Substitutions in a minibinder against UPF0102 protein FDZ69_08450

The target is the bacterial UPF0102 protein FDZ69_08450, or possibly one domain of it.

Target sequence: MTEARLSLGRLGEDLAVRHLEQRGFTILARNHRTPVGELDIVARDRSHLLFIEVKTRRSTAFGVPAEAVGARKQRQIVRAAQWYLASRRFPDLQPRFDVIAVIAGRGEPAVTHIANAFGL

The site spans a helical stretch from Gln74 to Ala86, the loop and strand from Phe90 to Pro95, and the chain's end, Phe118 to Leu120. The binder has 64 residues.

Starting binder: MRRIYSYLRLFSPRIQRELRRAAARGATREELIEKLRKILRDMGMEDVFSDRQLEKIVEELLRE

In silico complex, binder last:
């Protein structure tokens, strides 16, 4: 993994966190590790507990969909959410699985928040 | 002893209501397990829960 890709991932996650904070979400965890995988961002509002996968790419002319999360990754995230919840209580919050897609090109970054992107 | 979390809560509210409705109409433990497996299979998530976890979900549904 190149330094540029590590920096791009970090930039995308920082932009996603800013997006969430500006909209009143509380960040509960970043890069939370579990035995079955990592959760990029865990956040909440008044009614939802959000498990957020961040997808970052540079702007390209080819228009590759940035928001898609493959089935294997979706299963991994749901299992990681189970681990996160194993020792924590959120009785008034409904878990939800979101994607934040970030296009970090030459201009101002584009952030797209896809609520309920996948789940049970 | 405190309950830490509920596996049922990981499902969307619509799926939770569907499962609760089936239990309220008298679905057996086995029927609820099969219904859960079908729901998970249809969404490609069949292996996300172990058999024990599915049993705990059904136990929760039957307690309501």
């Amino acid at each position: 993994m190149t330094e540029a890709r590590l920096s791009l991932g970090r930039l995308g996650e920082d932009l996603a966190v800013r997006h969430l904070e500006q909209r009143g979400f509380t960040i509960l965890a970043r890069n939370h590790r579990t035995p079955v995988g990592e959760l990029d961002i865990v956040a909440r509002d008044r009614s939802h507990l959000l498990f957020i996968e961040v997808k970052t790419r540079r702007s390209t002319a080819f228009g590759v969909p940035a928001e898609a999360v493959g089935a294997r990754k979706q299963r991994q995230i749901v299992r990681a959410a189970q681990w996160y919840l194993a020792s924590r209580r959120f009785p008034d919050l409904q878990p939800r699985f979101d994607v934040i897609a970030v296009i970090a090109g030459r201009g101002e970054p584009a952030v797209t928040h896809i609520a309920n992107a996948f789940g049970l | 002893m405190r309950r830490i979390y509920s596996y049922l809560r990981l499902f969307s509210p619509r799926i939770q209501r569907e499962l609760r409705r089936a239990a309220a109409r008298g679905a057996t433990r086995e029927e609820l397990i099969e219904k859960l497996r079908k729901i998970l299979r249809d969404m490609g998530m069949e292996d996300v829960f172990s058999d024990r976890q599915l049993e705990k979900i059904v136990e929760e549904l039957l307690r309501e």

All structures and effects described here are predictions from a structural model, unverified by measurement. Each step alters the template, the best design so far. Substituted residues belong to the binder, and the residues they touch belong to the target.

Step 1. Lysine goes in place of Arg3, a loop residue with no steady contact, and phenylalanine in place of Leu40, which grazes Leu120 from helix 2. According to the prediction, the pair makes the binder far worse at holding the target. No reliable pose emerges, so the cause is unclear. The template stays.

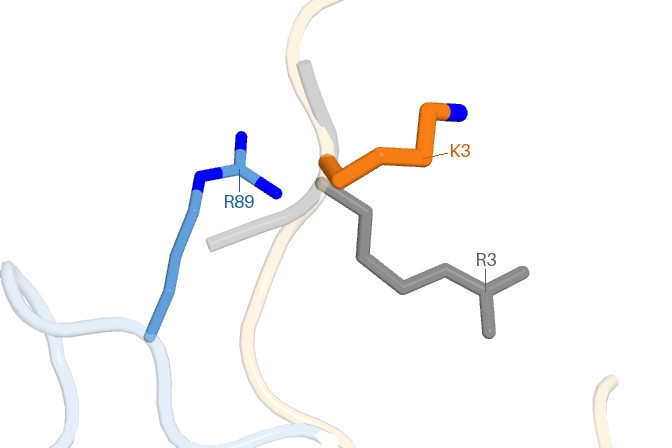
Lysine in place of Arg3 near target Arg89, with the old side chain gray, the new one orange and the target blue. Only one of the repeated predictions is pictured each time, with dashes for its possible hydrogen bonds; the discussion ignores those that don't recur across predictions.

Step 2. Two loop positions change: asparagine in place of Ile4, which packs against Arg88, and tyrosine in place of Asp47, which forms a salt bridge with Arg75. Introducing them keeps the predicted affinity about level. Asn4 only brushes Ala86 and Tyr47 finds no steady partner, suggesting that neither old contact is essential. Neither substitution is kept.

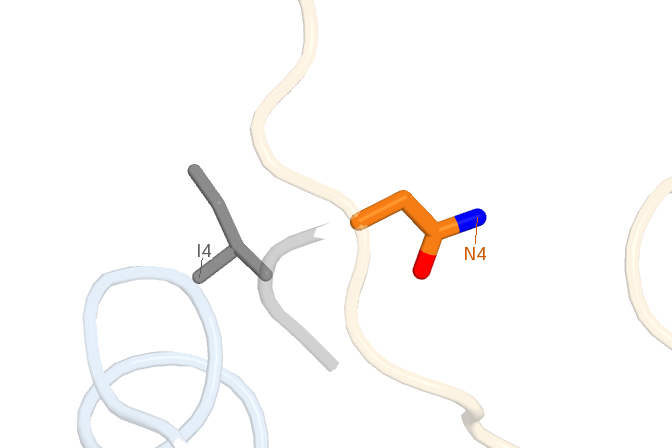
Asparagine in place of Ile4, with the old binder laid onto the new pose and no target residue close enough to draw.

Step 3. Glutamine goes in place of Met1, which has no steady contact, and asparagine in place of Met43, which rests on Leu120 from helix 2. The model says these strengthen the interface. Gln1 stays free, Asn43 lightly touches Gly119 and Leu120, and binder Leu40 now packs against Leu120. A shorter residue at 43 may let the target's tail settle closer, though the two substitutions are not separated. Both enter the template.

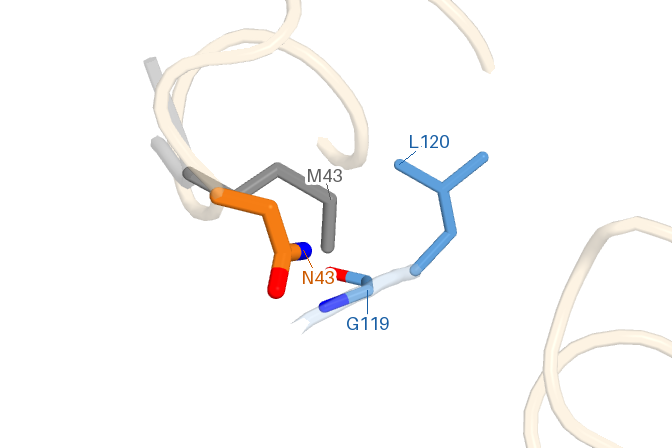
Asparagine in place of Met43, beside target Gly119 and Leu120.

Step 4. Valine goes in place of Phe49, a loop residue lying against Gln82 and Leu120. The binder is predicted to hold the target less well. Val49 barely reaches Gln82, and binder Leu10 loses its packing with Pro95. Valine is probably too small to fill the space the ring spans. Phe49 stays.

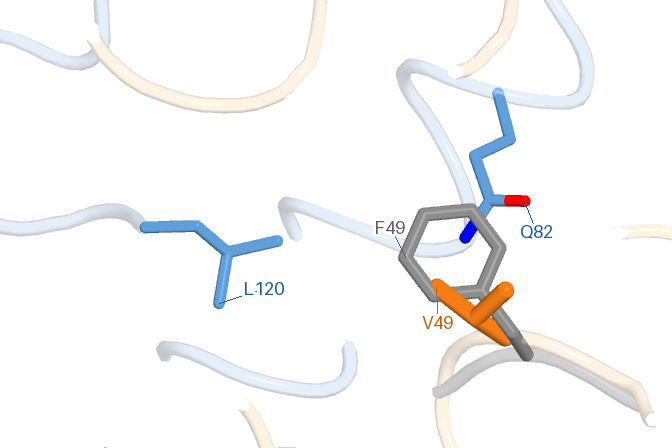
Valine in place of Phe49, with target Gln82 and Leu120.

Step 5. Isoleucine goes in place of Ser6, a loop residue without steady contact, and asparagine in place of Ile15, which grazes Leu120 from helix 1. Introducing the pair raises the predicted affinity. Ile6 packs against Leu85 as binder Tyr5 leaves it, and Asn15 hydrogen-bonds to the Leu120 backbone. Either could help, since one covers a nonpolar side chain and the other satisfies a polar backbone group. Both are carried forward.

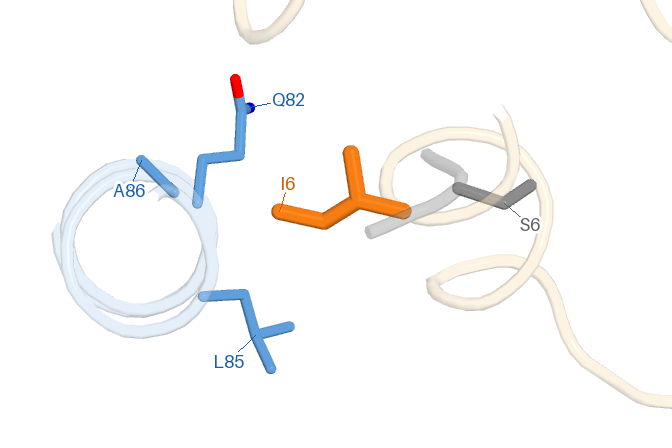
Isoleucine in place of Ser6, with target Gln82, Leu85 and Ala86.

Step 6. In the loop after helix 2, aspartate goes in place of Gly44, whose backbone bonds to Arg75, and valine in place of Met45, which packs against Gln74, Arg75, Val78 and Leu120. The model says this greatly weakens the interface. Asp44 keeps the backbone bond, but Val45 reaches only Arg75, and binder Gln53 loses its hydrogen bond to Gln82. Losing methionine's long, flexible reach is a likely cause, although replacing glycine may also strain the loop. The template stays.

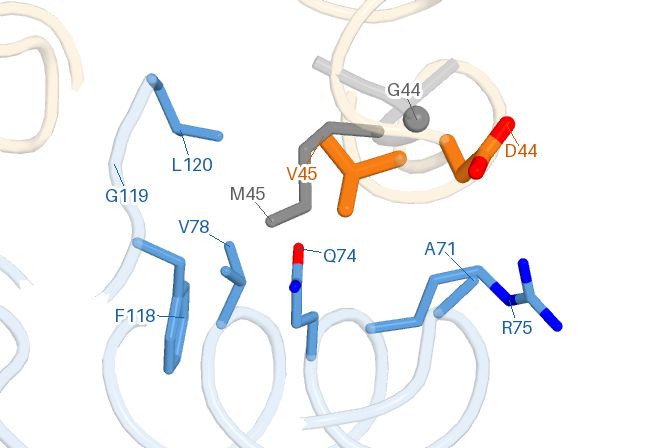
Valine in place of Met45 and aspartate in place of Gly44, with target residues including Gln74, Arg75, Val78 and Leu120.

Step 7. Lysine goes in place of Arg9, a loop residue that hydrogen-bonds to the backbones of Phe90 and Leu93 and, through its own backbone, to Gln94. According to the prediction, the binder holds the target no better or worse. Lys9 keeps these bonds, adds one to the Pro91 backbone and packs against Pro95. Either long, positive side chain apparently suits this loop's carbonyls. Arg9 is retained.

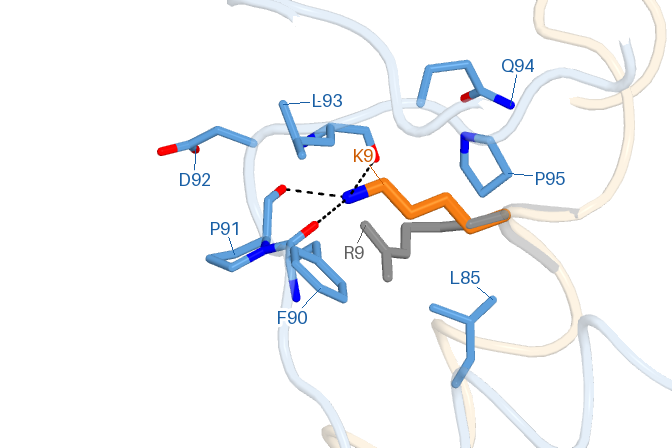
Lysine in place of Arg9, with target Leu85 and Phe90 through Pro95.

Step 8. Histidine goes in place of Arg2, which brushes Arg89, and leucine in place of Ile6, which packs against Leu85. Introducing them leaves the predicted affinity much the same. Neither new residue makes steady contact, while binder Tyr7 now rests on Gln82. The packing of Ile6 therefore seems dispensable or easily offset. The template stays.

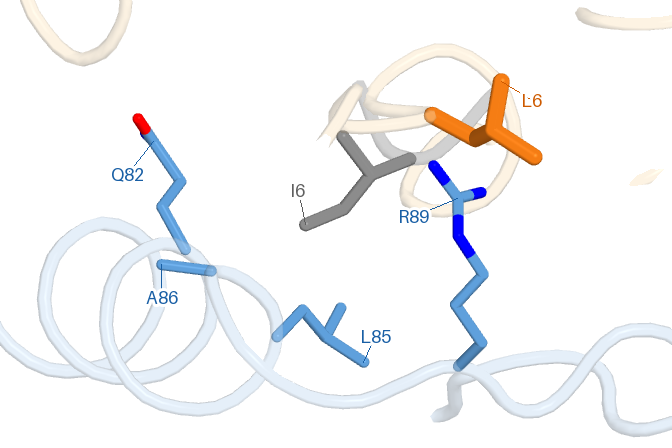
Leucine in place of Ile6, with target Gln82, Leu85, Ala86 and Arg89.

Step 9. Valine goes in place of Arg3, now lying against Ala86, and tryptophan in place of Leu40, which packs against Leu120. The model says the interface weakens sharply. Val3 has no steady contact and Trp40 only skims Leu120. Binder Leu10 leaves Leu85, and binder Asp47 loses salt bridges to Arg75 and Arg79. The bulky ring may disturb the binder's helix packing, but the valine could also be responsible. Both are dropped.

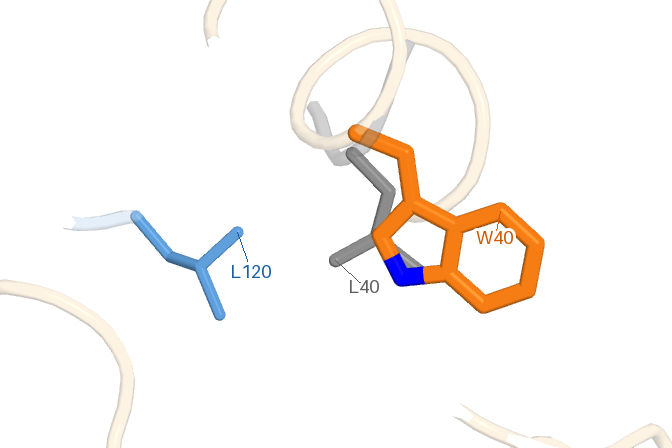
Tryptophan in place of Leu40, near target Leu120.

Step 10. Valine again goes in place of Arg3, which touches Ala86, now with leucine in place of Ser12, a loop residue bonded backbone to backbone with Leu120. The binder is predicted to be far worse at holding the target. No dependable pose results. Leucine might crowd the start of helix 1, though the effect cannot be assigned to either substitution. The template stays.

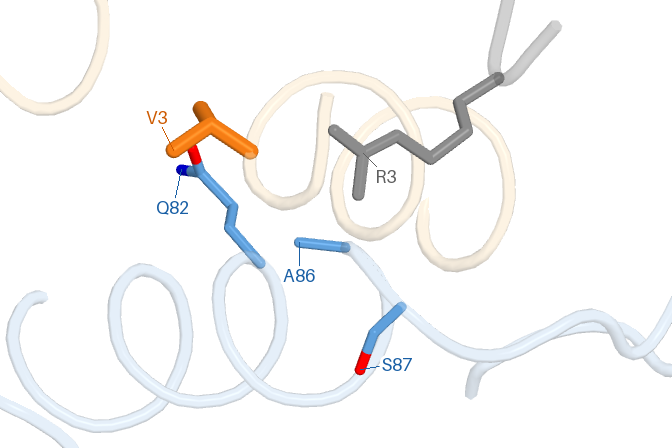
Valine in place of Arg3, with the variant laid onto the earlier pose beside target Gln82, Ala86 and Ser87.

Step 11. Tyrosine goes in place of Phe11, a loop residue that packs against Leu120 and bonds through its backbone to Gln94. Introducing it lowers the predicted affinity steeply. The pose shifts, leaving Tyr11 just touching Gln82, and the bonds from binder Arg9 to Leu93, Ser12 to Leu120 and Asp47 to Arg75 disappear. The added hydroxyl probably fits poorly in a close, nonpolar space. Phe11 stays.

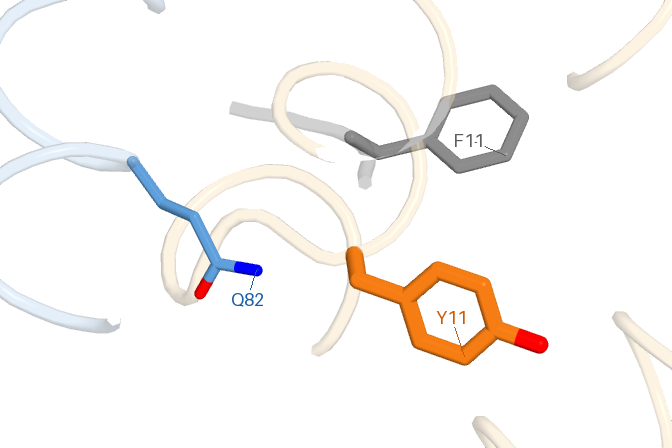
Tyrosine in place of Phe11 near target Gln82, with the old binder laid onto the new pose.

Step 12. Serine goes in place of Tyr7, a loop residue that grazes Gln82. The model says this strengthens the interface. Ser7 makes no steady contact, but binder Ile4 now packs against Gln82 and Trp83, and binder Tyr5 bonds backbone to backbone with Gln82. Binder Leu10 lets go of Leu85 and Pro95, and Leu40 loses its packing with Leu120. Removing the ring seems to let the binder's opening loop lie along the target helix. Ser7 enters the template.

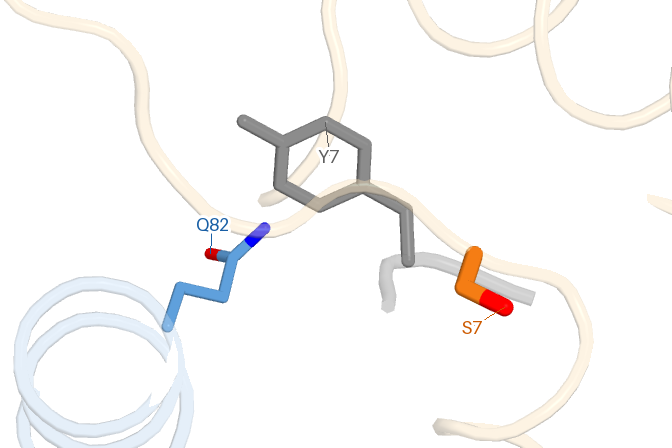
Serine in place of Tyr7, near target Gln82.

Step 13. On this template, tyrosine goes in place of Phe11, which still contacts Gln94 and Leu120. According to the prediction, the binder becomes far worse at holding the target. Tyr11 keeps both contacts, yet binder Ile4 leaves Gln82 and Trp83, and Tyr5 loses its backbone pairing with Gln82. New contacts from binder Ile6, Ser7 and Leu10 evidently do not compensate. Burying the hydroxyl may be costly even when the ring keeps its partners. The template stays.

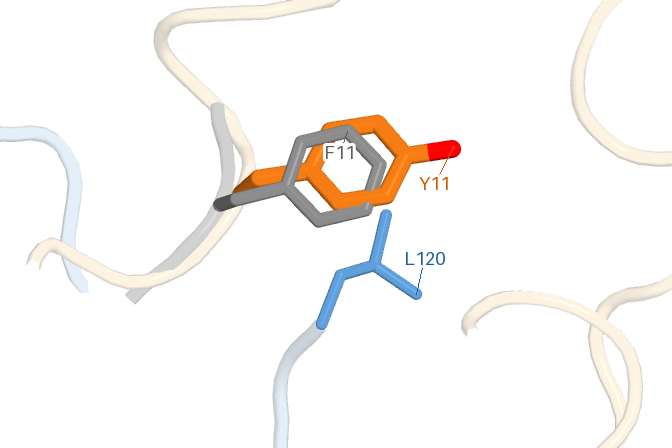
Tyrosine in place of Phe11, beside target Leu120.

Step 14. Serine goes in place of Arg2, now packed against Trp83, along with tyrosine in place of Phe11 at Gln94 and Leu120. Introducing both greatly lowers the predicted affinity. Ser2 has no steady contact, Tyr11 keeps its partners, and binder Tyr5 loses its hold on Gln82. Tyr11 alone causes a large drop, so the serine's share is unknown. Neither is kept.

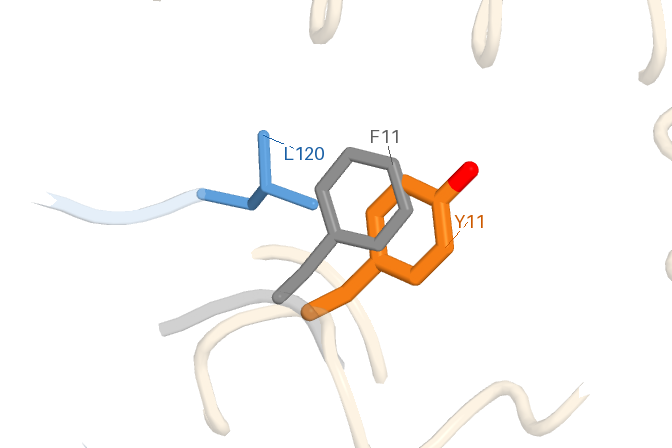
Tyrosine in place of Phe11 in the variant carrying Ser2, beside target Leu120.

Step 15. Phenylalanine goes in place of Tyr5, which bonds through its backbone to Gln82 and packs against Gln82 and Leu85. Tyrosine also replaces Phe11, the partner of Gln94 and Leu120. The model says the interface weakens greatly. In a shifted pose, Phe5 moves to Leu93 and Gln94, Tyr11 only brushes Gly119 and Leu120, and binder Ile4 leaves the target helix. Tyr11 could account for the drop, so Phe5 cannot be judged separately. The template stays.

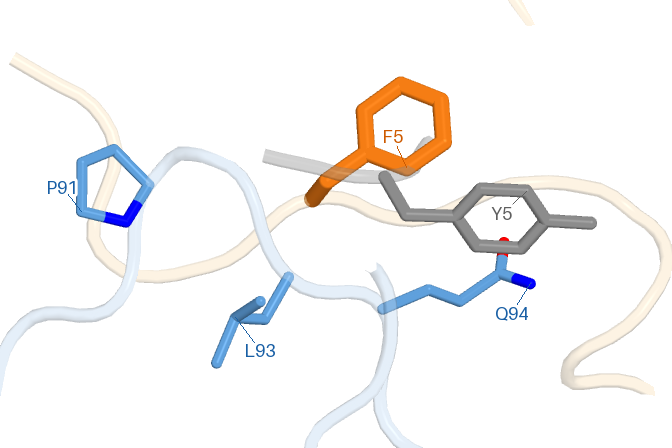
Phenylalanine in place of Tyr5 near target Pro91, Leu93 and Gln94, with the old binder laid onto the new pose.

Step 16. Glutamate goes in place of Tyr5, which lies against Gln82 and Leu85, and methionine in place of Leu40, now only grazing Leu120. The binder is predicted to hold the target far less well. Met40 keeps that light touch, but Glu5 has no steady contact, and binder Ile4 loses Gln82 and Trp83. A charged side chain is plausibly a poor replacement for a ring against leucine, though Met40 may contribute. Both are dropped.

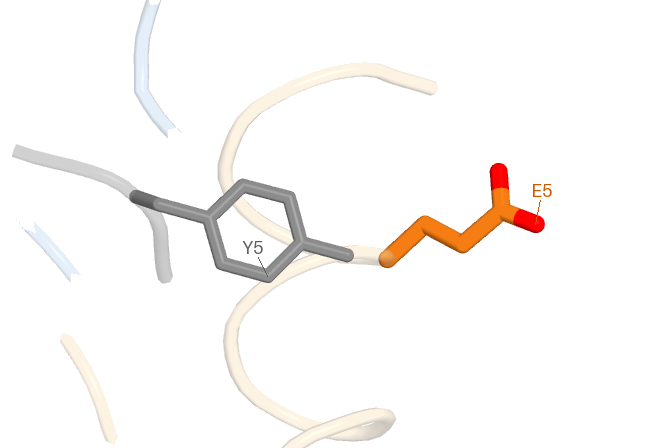
Glutamate in place of Tyr5, with the old binder laid onto the new pose and no target residue close enough to draw.

The best design is the template from step 12, carrying Gln1, Ile6, Ser7, Asn15 and Asn43. It is predicted to bind far better than the starting binder, with a confidently modelled interface.

Final binder: QRRIYISLRLFSPRNQRELRRAAARGATREELIEKLRKILRDNGMEDVFSDRQLEKIVEELLRE

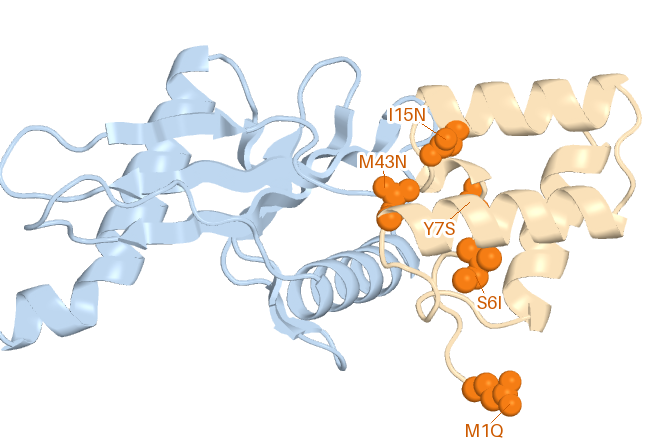
The final complex, with the target pale blue, the binder pale orange and side chains that differ from the start as orange spheres.

The predictions favor a binder that encloses target Leu120 with nonpolar side chains, namely Phe11, Phe49 and the long Met45, which also reaches target Gln74, Arg75 and Val78. Binder Ser12 and Asn15 bond to the Leu120 backbone, with the small, polar Asn43 alongside. The target's Pro91 to Leu93 backbone suits arginine or lysine at binder position 9, while target Gln94 takes hydrogen bonds from binder Gln16 and the backbones of positions 9 and 11. Along target Gln82, Trp83 and Leu85, the model favors binder Ile4 and Tyr5, apparently given room by a small residue at 7.

The clearest things to avoid are tyrosine at binder position 11 and shrinking Phe49 to valine. Replacing binder Arg3, Tyr5, Ser12, Leu40, Gly44 or Met45 also looks risky, although each is tested only alongside another substitution.